A lone tyrosine lies among the helices that form this binding site on FlgN, a flagellar protein from Hydrogenimonas. Around it stretches a long surface where hydrophobic side chains mingle with charged ones.

The target sequence is: MRMLKEYLDKAIEALNRLIELTQMDIDDIKVAKHPEMFERVKEKEEMIEKFESHKALIDREILKIAQAKPGSSLEDLLDEEMQERLAQLRTKLEELQEINRHYARFVITVGEFYNELYEEMFPVEKDGYTGRNTKLAALIEVRV

The starting design is a 63-residue minibinder: MSLRDFFPDDDAYDAYLDARFDAYLDTLGDQPELRDAYRLGYRRPREVSRDFLASFDGRPPRR

Here is the predicted structure of the unmutated complex.
């Protein structure tokens, strides 16, 4: 039970940091070309690994508790502190999911804008095919 | 009215976002460092949140 609390706290800590790092990435995309974003990838990977390893430990502890009292619900097996931490964990996963969706939309929108602008500035090489396949056609020619 | 409303559930919407995101990354062939930063920055948190929220609902992890 004491180990489960610690594992939950560490998992929540990793999710909180991931949310912060994702917000920083969103903020940096607004200004384009952010070398700090490349370093943040490493910390994001570290926090994901930290979360995954602690989630595996959480799952193992919950399974041990459930096997000790078959037929009991987790609400009956876990004290109020543990139930609160599980609710926090779920809430943080939902927050991460939503901010990560926002990040993806931002990258797509900004990236498609730059691609459209680039095609308007350099149209000669990029209008050789159905408009959107110019980069693929160039890659094919290079491979030959 | 948001684009999410055109999809039956979050899984379908997220699959659409994944496809759009990957399509954009495919245009970055000459900028591998930027592509890798975007890929890791999106895909890993996306998989983590999706898989582990599903485990709270008693659903199997997806691949």
């Amino acid at each position: 039970m004491r180990m489960l609390k610690e594992y939950l706290d560490k998992a929540i800590e990793a999710l909180n940091r991931l949310i912060e790092l994702t917000q920083m990435d969103i903020d940096d995309i607004k200004v384009a070309k952010h070398p700090e974003m490349f370093e943040r990838v490493k910390e994001k990977e570290e926090m994901i690994e930290k979360f995954e390893s602690h989630k595996a430990l959480i799952d193992r502890e919950i399974l041990k508790i459930a096997q000790a009292k078959p037929g009991s619900s987790l609400e009956d097996l876990l004290d109020e502190e543990m139930q609160e931490r599980l609710a926090q964990l779920r809430t943080k996963l939902e927050e991460l999911q939503e901010i990560n969706r926002h990040y993806a939309r931002f990258v797509i929108t900004v990236g498609e804008f730059y691609n459209e602008l680039y095609e308007e500035m350099f149209p000669v090489e990029k209008d050789g095919y159905t408009g959107r396949n110019t980069k693929l056609a160039a890659l094919i020619e290079v491979r030959v | 009215m948001s684009l999410r409303d055109f999809f039956p559930d979050d899984d379908a919407y997220d699959a659409y976002l994944d496809a759009r995101f990957d399509a954009y990354l495919d245009t970055l062939g000459d900028q591998p460092e930027l592509r890798d930063a975007y890929r890791l920055g999106y895909r890993r948190p996306r998989e983590v949140s999706r898989d582990f929220l599903a485990s709270f609902d008693g659903r199997p992890p997806r691949r």

All structures and outcomes here come from computation, not measurement. The binder's first helix lies along the target from R101 to N115, while its second runs from target F38, past that tyrosine, Y103, to R90. Each variant makes a few swaps in the reference, the best design so far, and is judged against it.

What happens with G41S+F52Y, both in the binder's second helix?

Prediction: The pair is expected to help. S41 keeps glycine's backbone hydrogen bond to target K44 and adds contact with target Y103. Y52 stays against target F51, E52, K55 and L93, adding a hydrogen bond to E52. Either addition could explain the gain, and both swaps enter the reference.

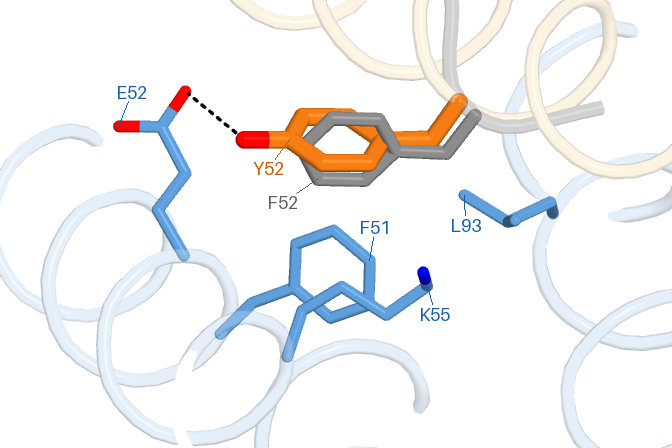
F52Y beside target F51, E52, K55 and L93, with the old side chain gray, the new one orange and target residues blue. Throughout, dashed lines are the polar contacts of just the one model drawn; the discussion ignores those that don't recur across predictions.

How does R20K+T27Q+F56W, spanning both helices, fare?

Prediction: It is computed to be strongly unfavorable. K20 loses arginine's salt bridge to target E112, and Q27 trades a hydrogen bond with target N115 for one with N133. The larger W56 reaches target L86, but binder F21, Y24 and Y38 each lose a hydrophobic contact, suggesting a disturbed fit.

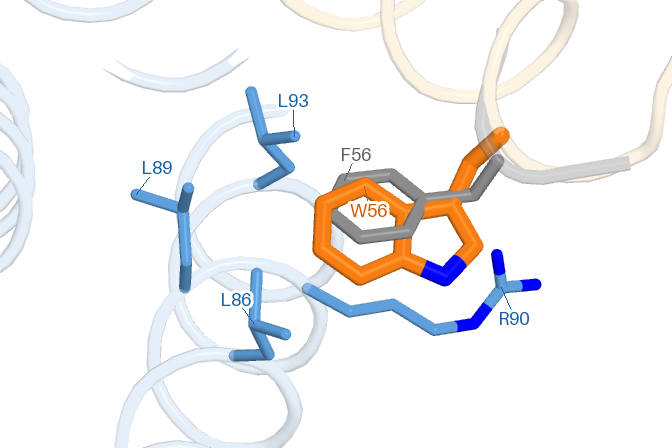
F56W with target L86, L89, R90 and L93.

What about R20K+S55F, which puts a new ring late in the second helix?

Prediction: This variant is expected to hurt. K20 keeps the salt bridge to target E112 this time, and F55 rests against target K55, which serine only grazed. Binder T27 loses its hydrogen bond to target N115, but the contacts offer little further explanation.

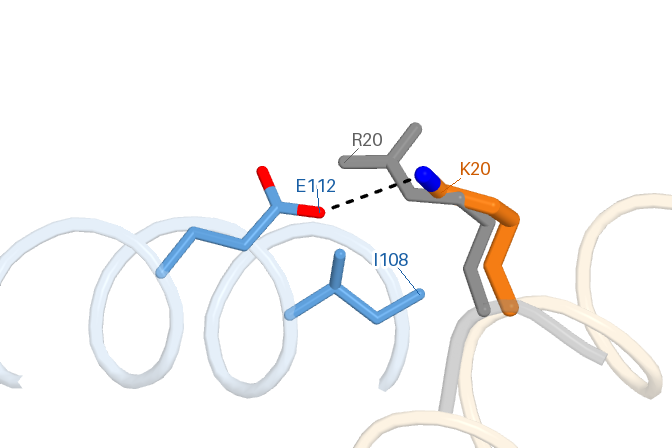
R20K with target I108 and E112.

What comes of Y13E+Y52W, replacing a tyrosine in each helix?

Prediction: The result is computed to be unfavorable. E13 forms a salt bridge with target R105 but gives up the ring's packing against R101. W52 reaches target I58 and L89 while losing E52. The new contacts apparently fail to repay the old.

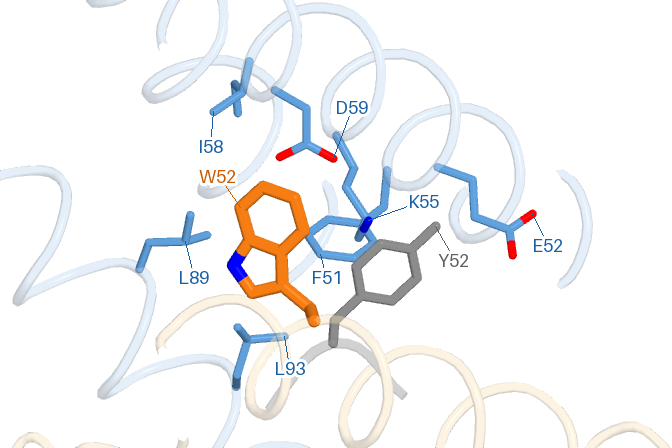
Y52W among target F51, E52, K55, I58, L89 and L93.

How does the second helix take L40D+P45F+L53I?

Prediction: These swaps are expected to hurt badly. D40 nearly loses leucine's contact with target V41 and brings a negative charge near target E45. F45 reaches target L18 and K44 instead of L96, and I53 drops target R90. Binder Y42 also loses its backbone hydrogen bond to target N100, perhaps because the bulky ring shifts the helix.

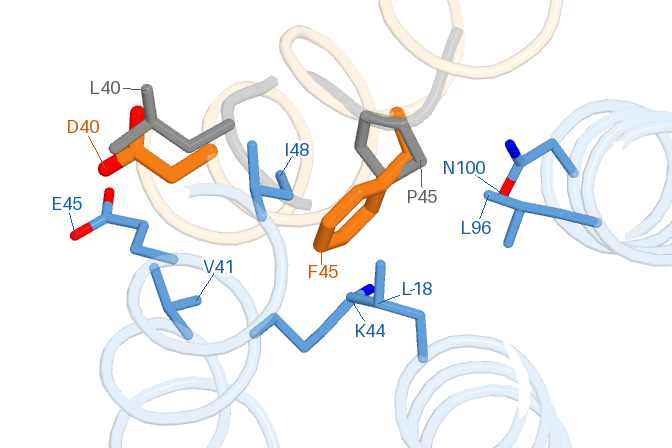
P45F and L40D with target L18, V41, K44, E45, I48, L96 and N100.

What is the effect of the loop swaps D30S+R62M?

Prediction: They are computed to be highly unfavorable. Neither position holds a lasting contact with the target, before or after. Binder S41 gains a hydrogen bond to target Y103 and binder T27 loses its bond to N115, which hardly explains so large a drop.

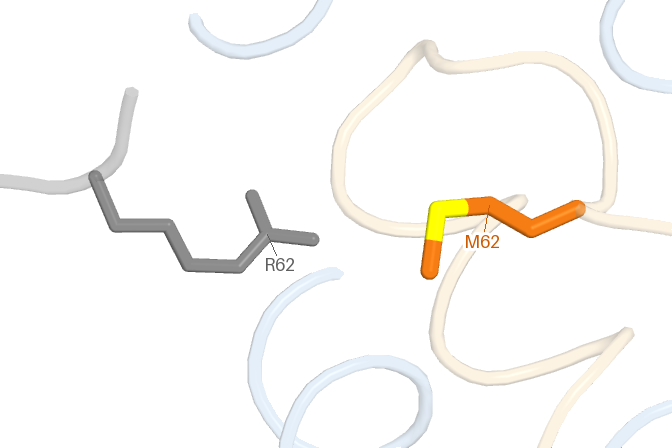
R62M, with the old binder laid onto the new pose and no target residue near enough to draw.

Where does R4Q+L40R+S49T, in the opening loop and second helix, lead?

Prediction: The combination is computed to be favorable. R40 preserves contact with target V41 and adds a salt bridge to E45, a natural fit for a long chain with a positive tip. T49, a methyl group larger than serine, touches target L93 and L96 as well as Q97. Q4 merely brushes target R101 and R105. No swap can be credited alone, and all three join the reference.

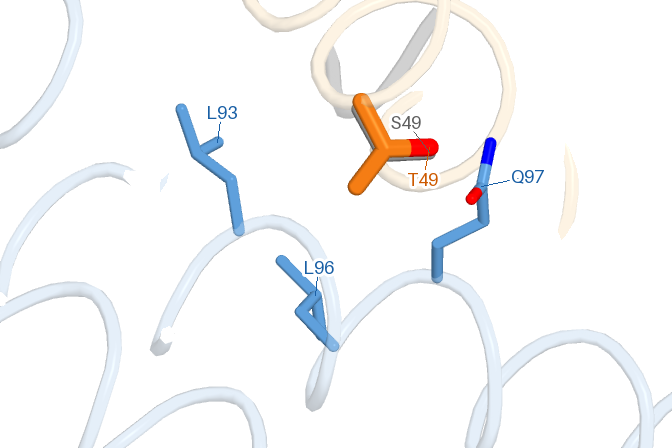
S49T with target L93, L96 and Q97.

What does E33Q+Y38R+L53F do in the second helix?

Prediction: It is expected to hurt severely. The binder can no longer be placed reliably on the target, so its new contacts are unknown. One plausible cause is putting charged arginine where Y38 nestled against hydrophobic target I29, M37 and V107.

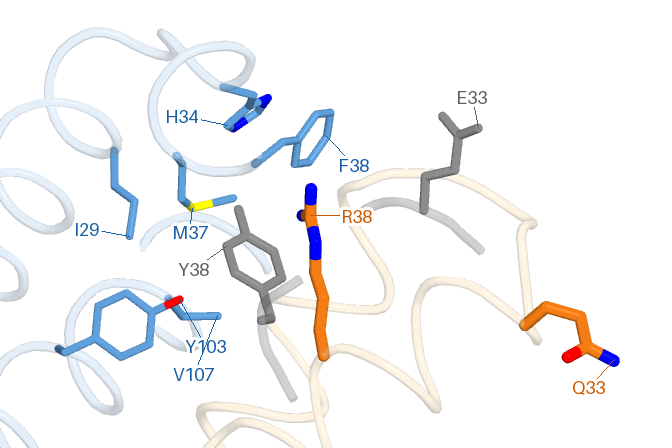
Y38R and E33Q laid onto the earlier design's pose, near target I29, H34, M37, F38, Y103 and V107.

How about L17M+L34Q+V48H, at hydrophobic positions across both helices?

Prediction: This set is computed to be very unfavorable. M17 shifts from target R101 toward R105 and I108, Q34 loses target H34, and H48 loses target F51. Binder S41 also gives up side-chain hydrogen bonds that it makes to target D25 and K44 in the current reference. The more polar residues may suit these aromatic neighbors poorly.

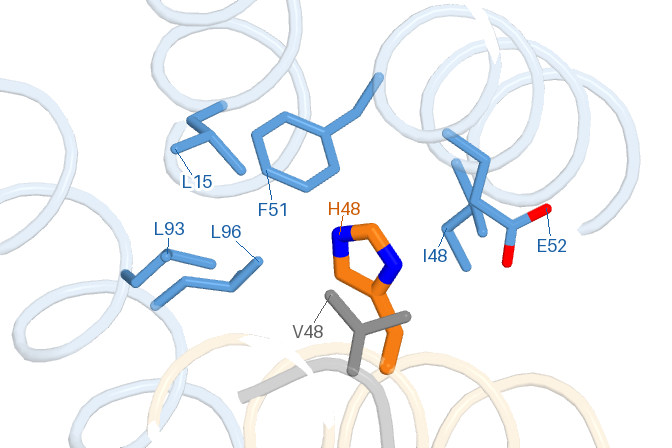
V48H with target I48, F51, E52, L93 and L96.

What follows from R40Q+L53F+D57H, all in the second helix?

Prediction: Together they are expected to hurt. Q40 reduces the salt bridge with target E45 to a hydrogen bond, and H57 loses aspartate's bridge to target R90. F53 keeps leucine's partners, though neighboring binder Y52 slips off target F51 and E52. Weaker charge pairing is a likely contributor.

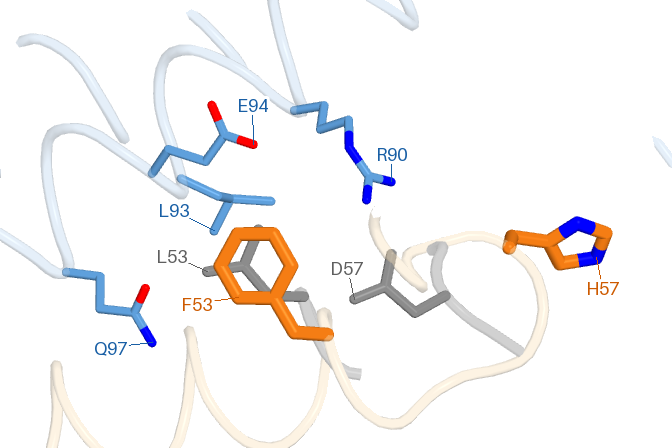
L53F and D57H with target R90, L93, E94 and Q97.

What if side chains in both helices change size, through L17Y+Y38W+F56V?

Prediction: The variant is computed to be markedly unfavorable. Y17 leaves target R101 and A104 for R105 and I108. W38 adds contact with target Y103, while binder S41 loses that contact and its side-chain hydrogen bonds, possibly through crowding. V56 seems too short to reach target L89 and L93 as phenylalanine did.

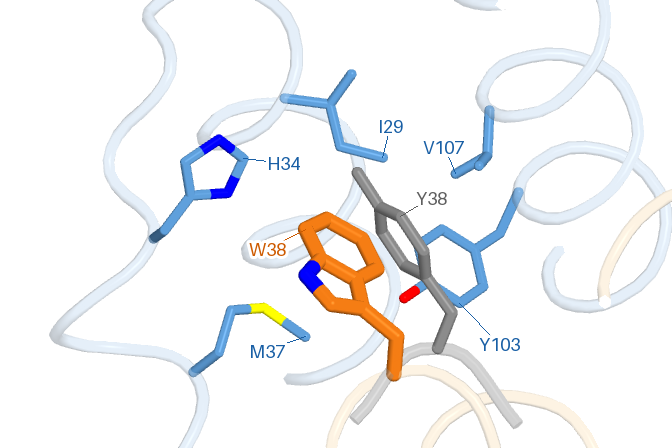
Y38W with target I29, H34, M37, Y103 and V107.

How does R20K+L53T+F56H, again involving both helices, compare?

Prediction: It is expected to hurt. K20 retains arginine's contacts, but T53 only skims target L93 and Q97, and H56 lets go of target L89, R90 and L93. Lost hydrophobic packing at the end of the second helix looks the likelier cause.

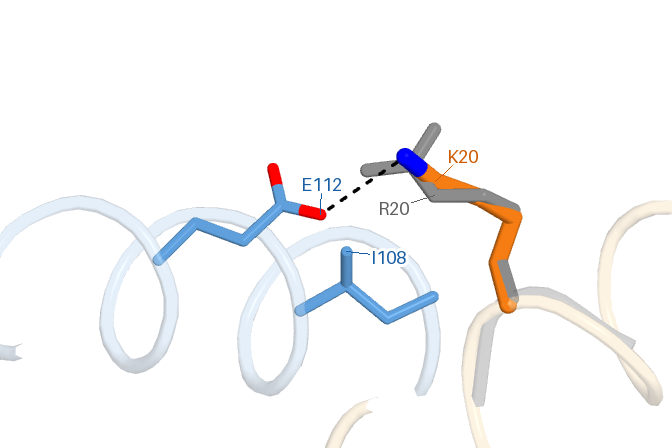
R20K beside target I108 and E112.

What happens when L17A+R40D shortens a side chain in each helix?

Prediction: The pair is expected to hurt greatly. A17 no longer reaches target R101 or A104, and nearby binder F21 loses target A104 and I108. D40 forfeits the salt bridge to target E45, which it would tend to repel, and most of the contact with V41.

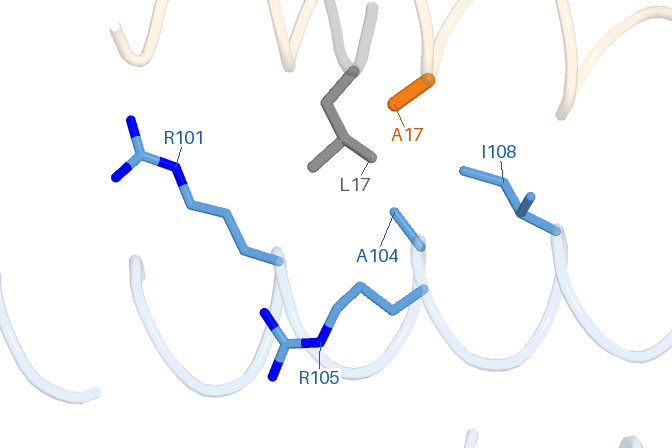
L17A with target R101, A104, R105 and I108.

And F21L+S41D, in the first and second helices respectively?

Prediction: These swaps are computed to be strongly unfavorable. L21 keeps target V107 and I108 but loses A104. D41 gains a salt bridge to target K44 and a hydrogen bond to Y103, yet sits close to negatively charged target D25, serine's former hydrogen-bond partner. Repulsion and thinner packing may outweigh the gains.

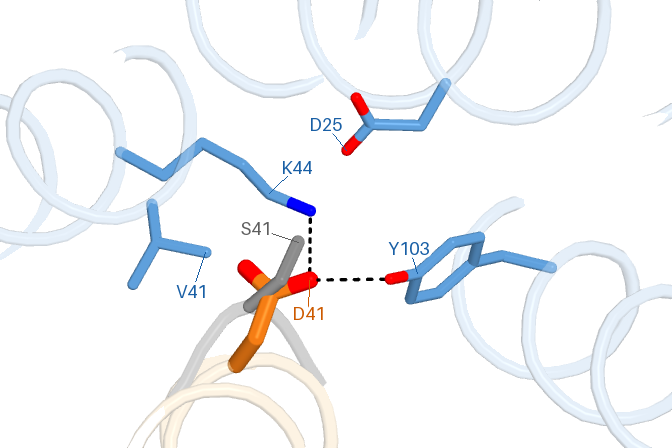
S41D with target D25, V41, K44 and Y103.

What does L17K+R40Q, moving a positive charge from the second helix to the first, bring?

Prediction: It is expected to hurt substantially. K17 abandons leucine's place against target R101 and A104, perhaps repelled by the arginine, and binder D10 and D14 lose their salt bridges to R101. Q40 loses target E45 and makes only glancing contact with V41.

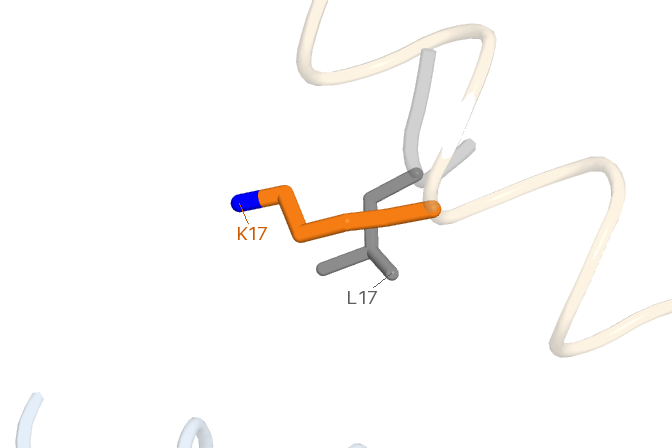
L17K, with the old binder laid onto the new pose and no target residue close enough to show.

How does Y13F+S41P+Y52F, which removes hydroxyl groups from both helices, turn out?

Prediction: The trio is computed to be very unfavorable. F13 exchanges a hydrogen bond with target R105 for packing against R101, and F52 keeps tyrosine's neighbors. P41 cannot make serine's side-chain hydrogen bonds to target D25 and K44 and may strain the helix, making it the leading suspect.

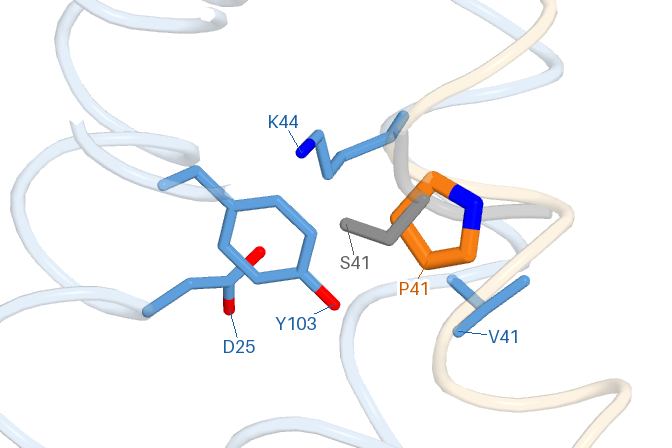
S41P with target D25, V41, K44 and Y103.

What of A37T+Y52L in the second helix?

Prediction: The pair is computed to be roughly neutral, so the reference stands. T37 adds target M37 and V41 to alanine's contact with F38. L52 holds target F51, K55 and L93 but loses E52. The changes may offset each other, or both may matter little.

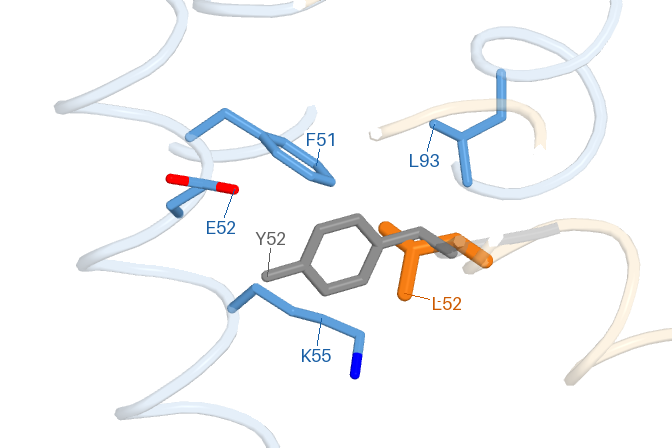
Y52L with target F51, E52, K55 and L93.

The best design overall carries R4Q+L40R+G41S+S49T+F52Y. It is computed to be far more favorable than the start, with a confidently predicted interface.

Its sequence is: MSLQDFFPDDDAYDAYLDARFDAYLDTLGDQPELRDAYRRSYRRPREVTRDYLASFDGRPPRR

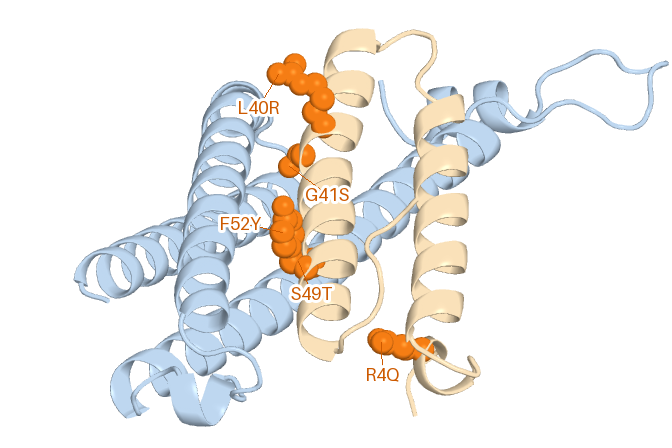
The final complex, with the target pale blue, the binder pale orange and side chains that differ from the start as orange spheres.

So what does FlgN want from a binder? Because the swaps come in groups, preferences at single positions are inferences. On the first helix, the predictions favor hydrophobic L17 and F21 over the target's A104, V107 and I108. Complementary charges flank them, with binder D10 and D14 facing target R101 and binder R20 facing target E112.

On the second helix, they favor Y38 against target I29, M37 and V107, and a small, neutral hydrogen-bonding residue at position 41 between target D25 and K44. Binder Y42 and P45 cover target N100, while V48, T49, Y52, L53 and F56 line the largely hydrophobic stretch around target F51 and L93. Leucine appears tolerable at position 52, at least alongside T37. A long positive side chain at 40 suits target E45, and an acid at 57 suits target R90.

The predictions disfavor variants with an acid at binder position 40 or 41, proline at 41, arginine at 38, a bulky ring at 45, or smaller or polar residues at 56. Every variant replacing L17 also fares poorly, and even loops that stay clear of the target cannot be assumed free to change.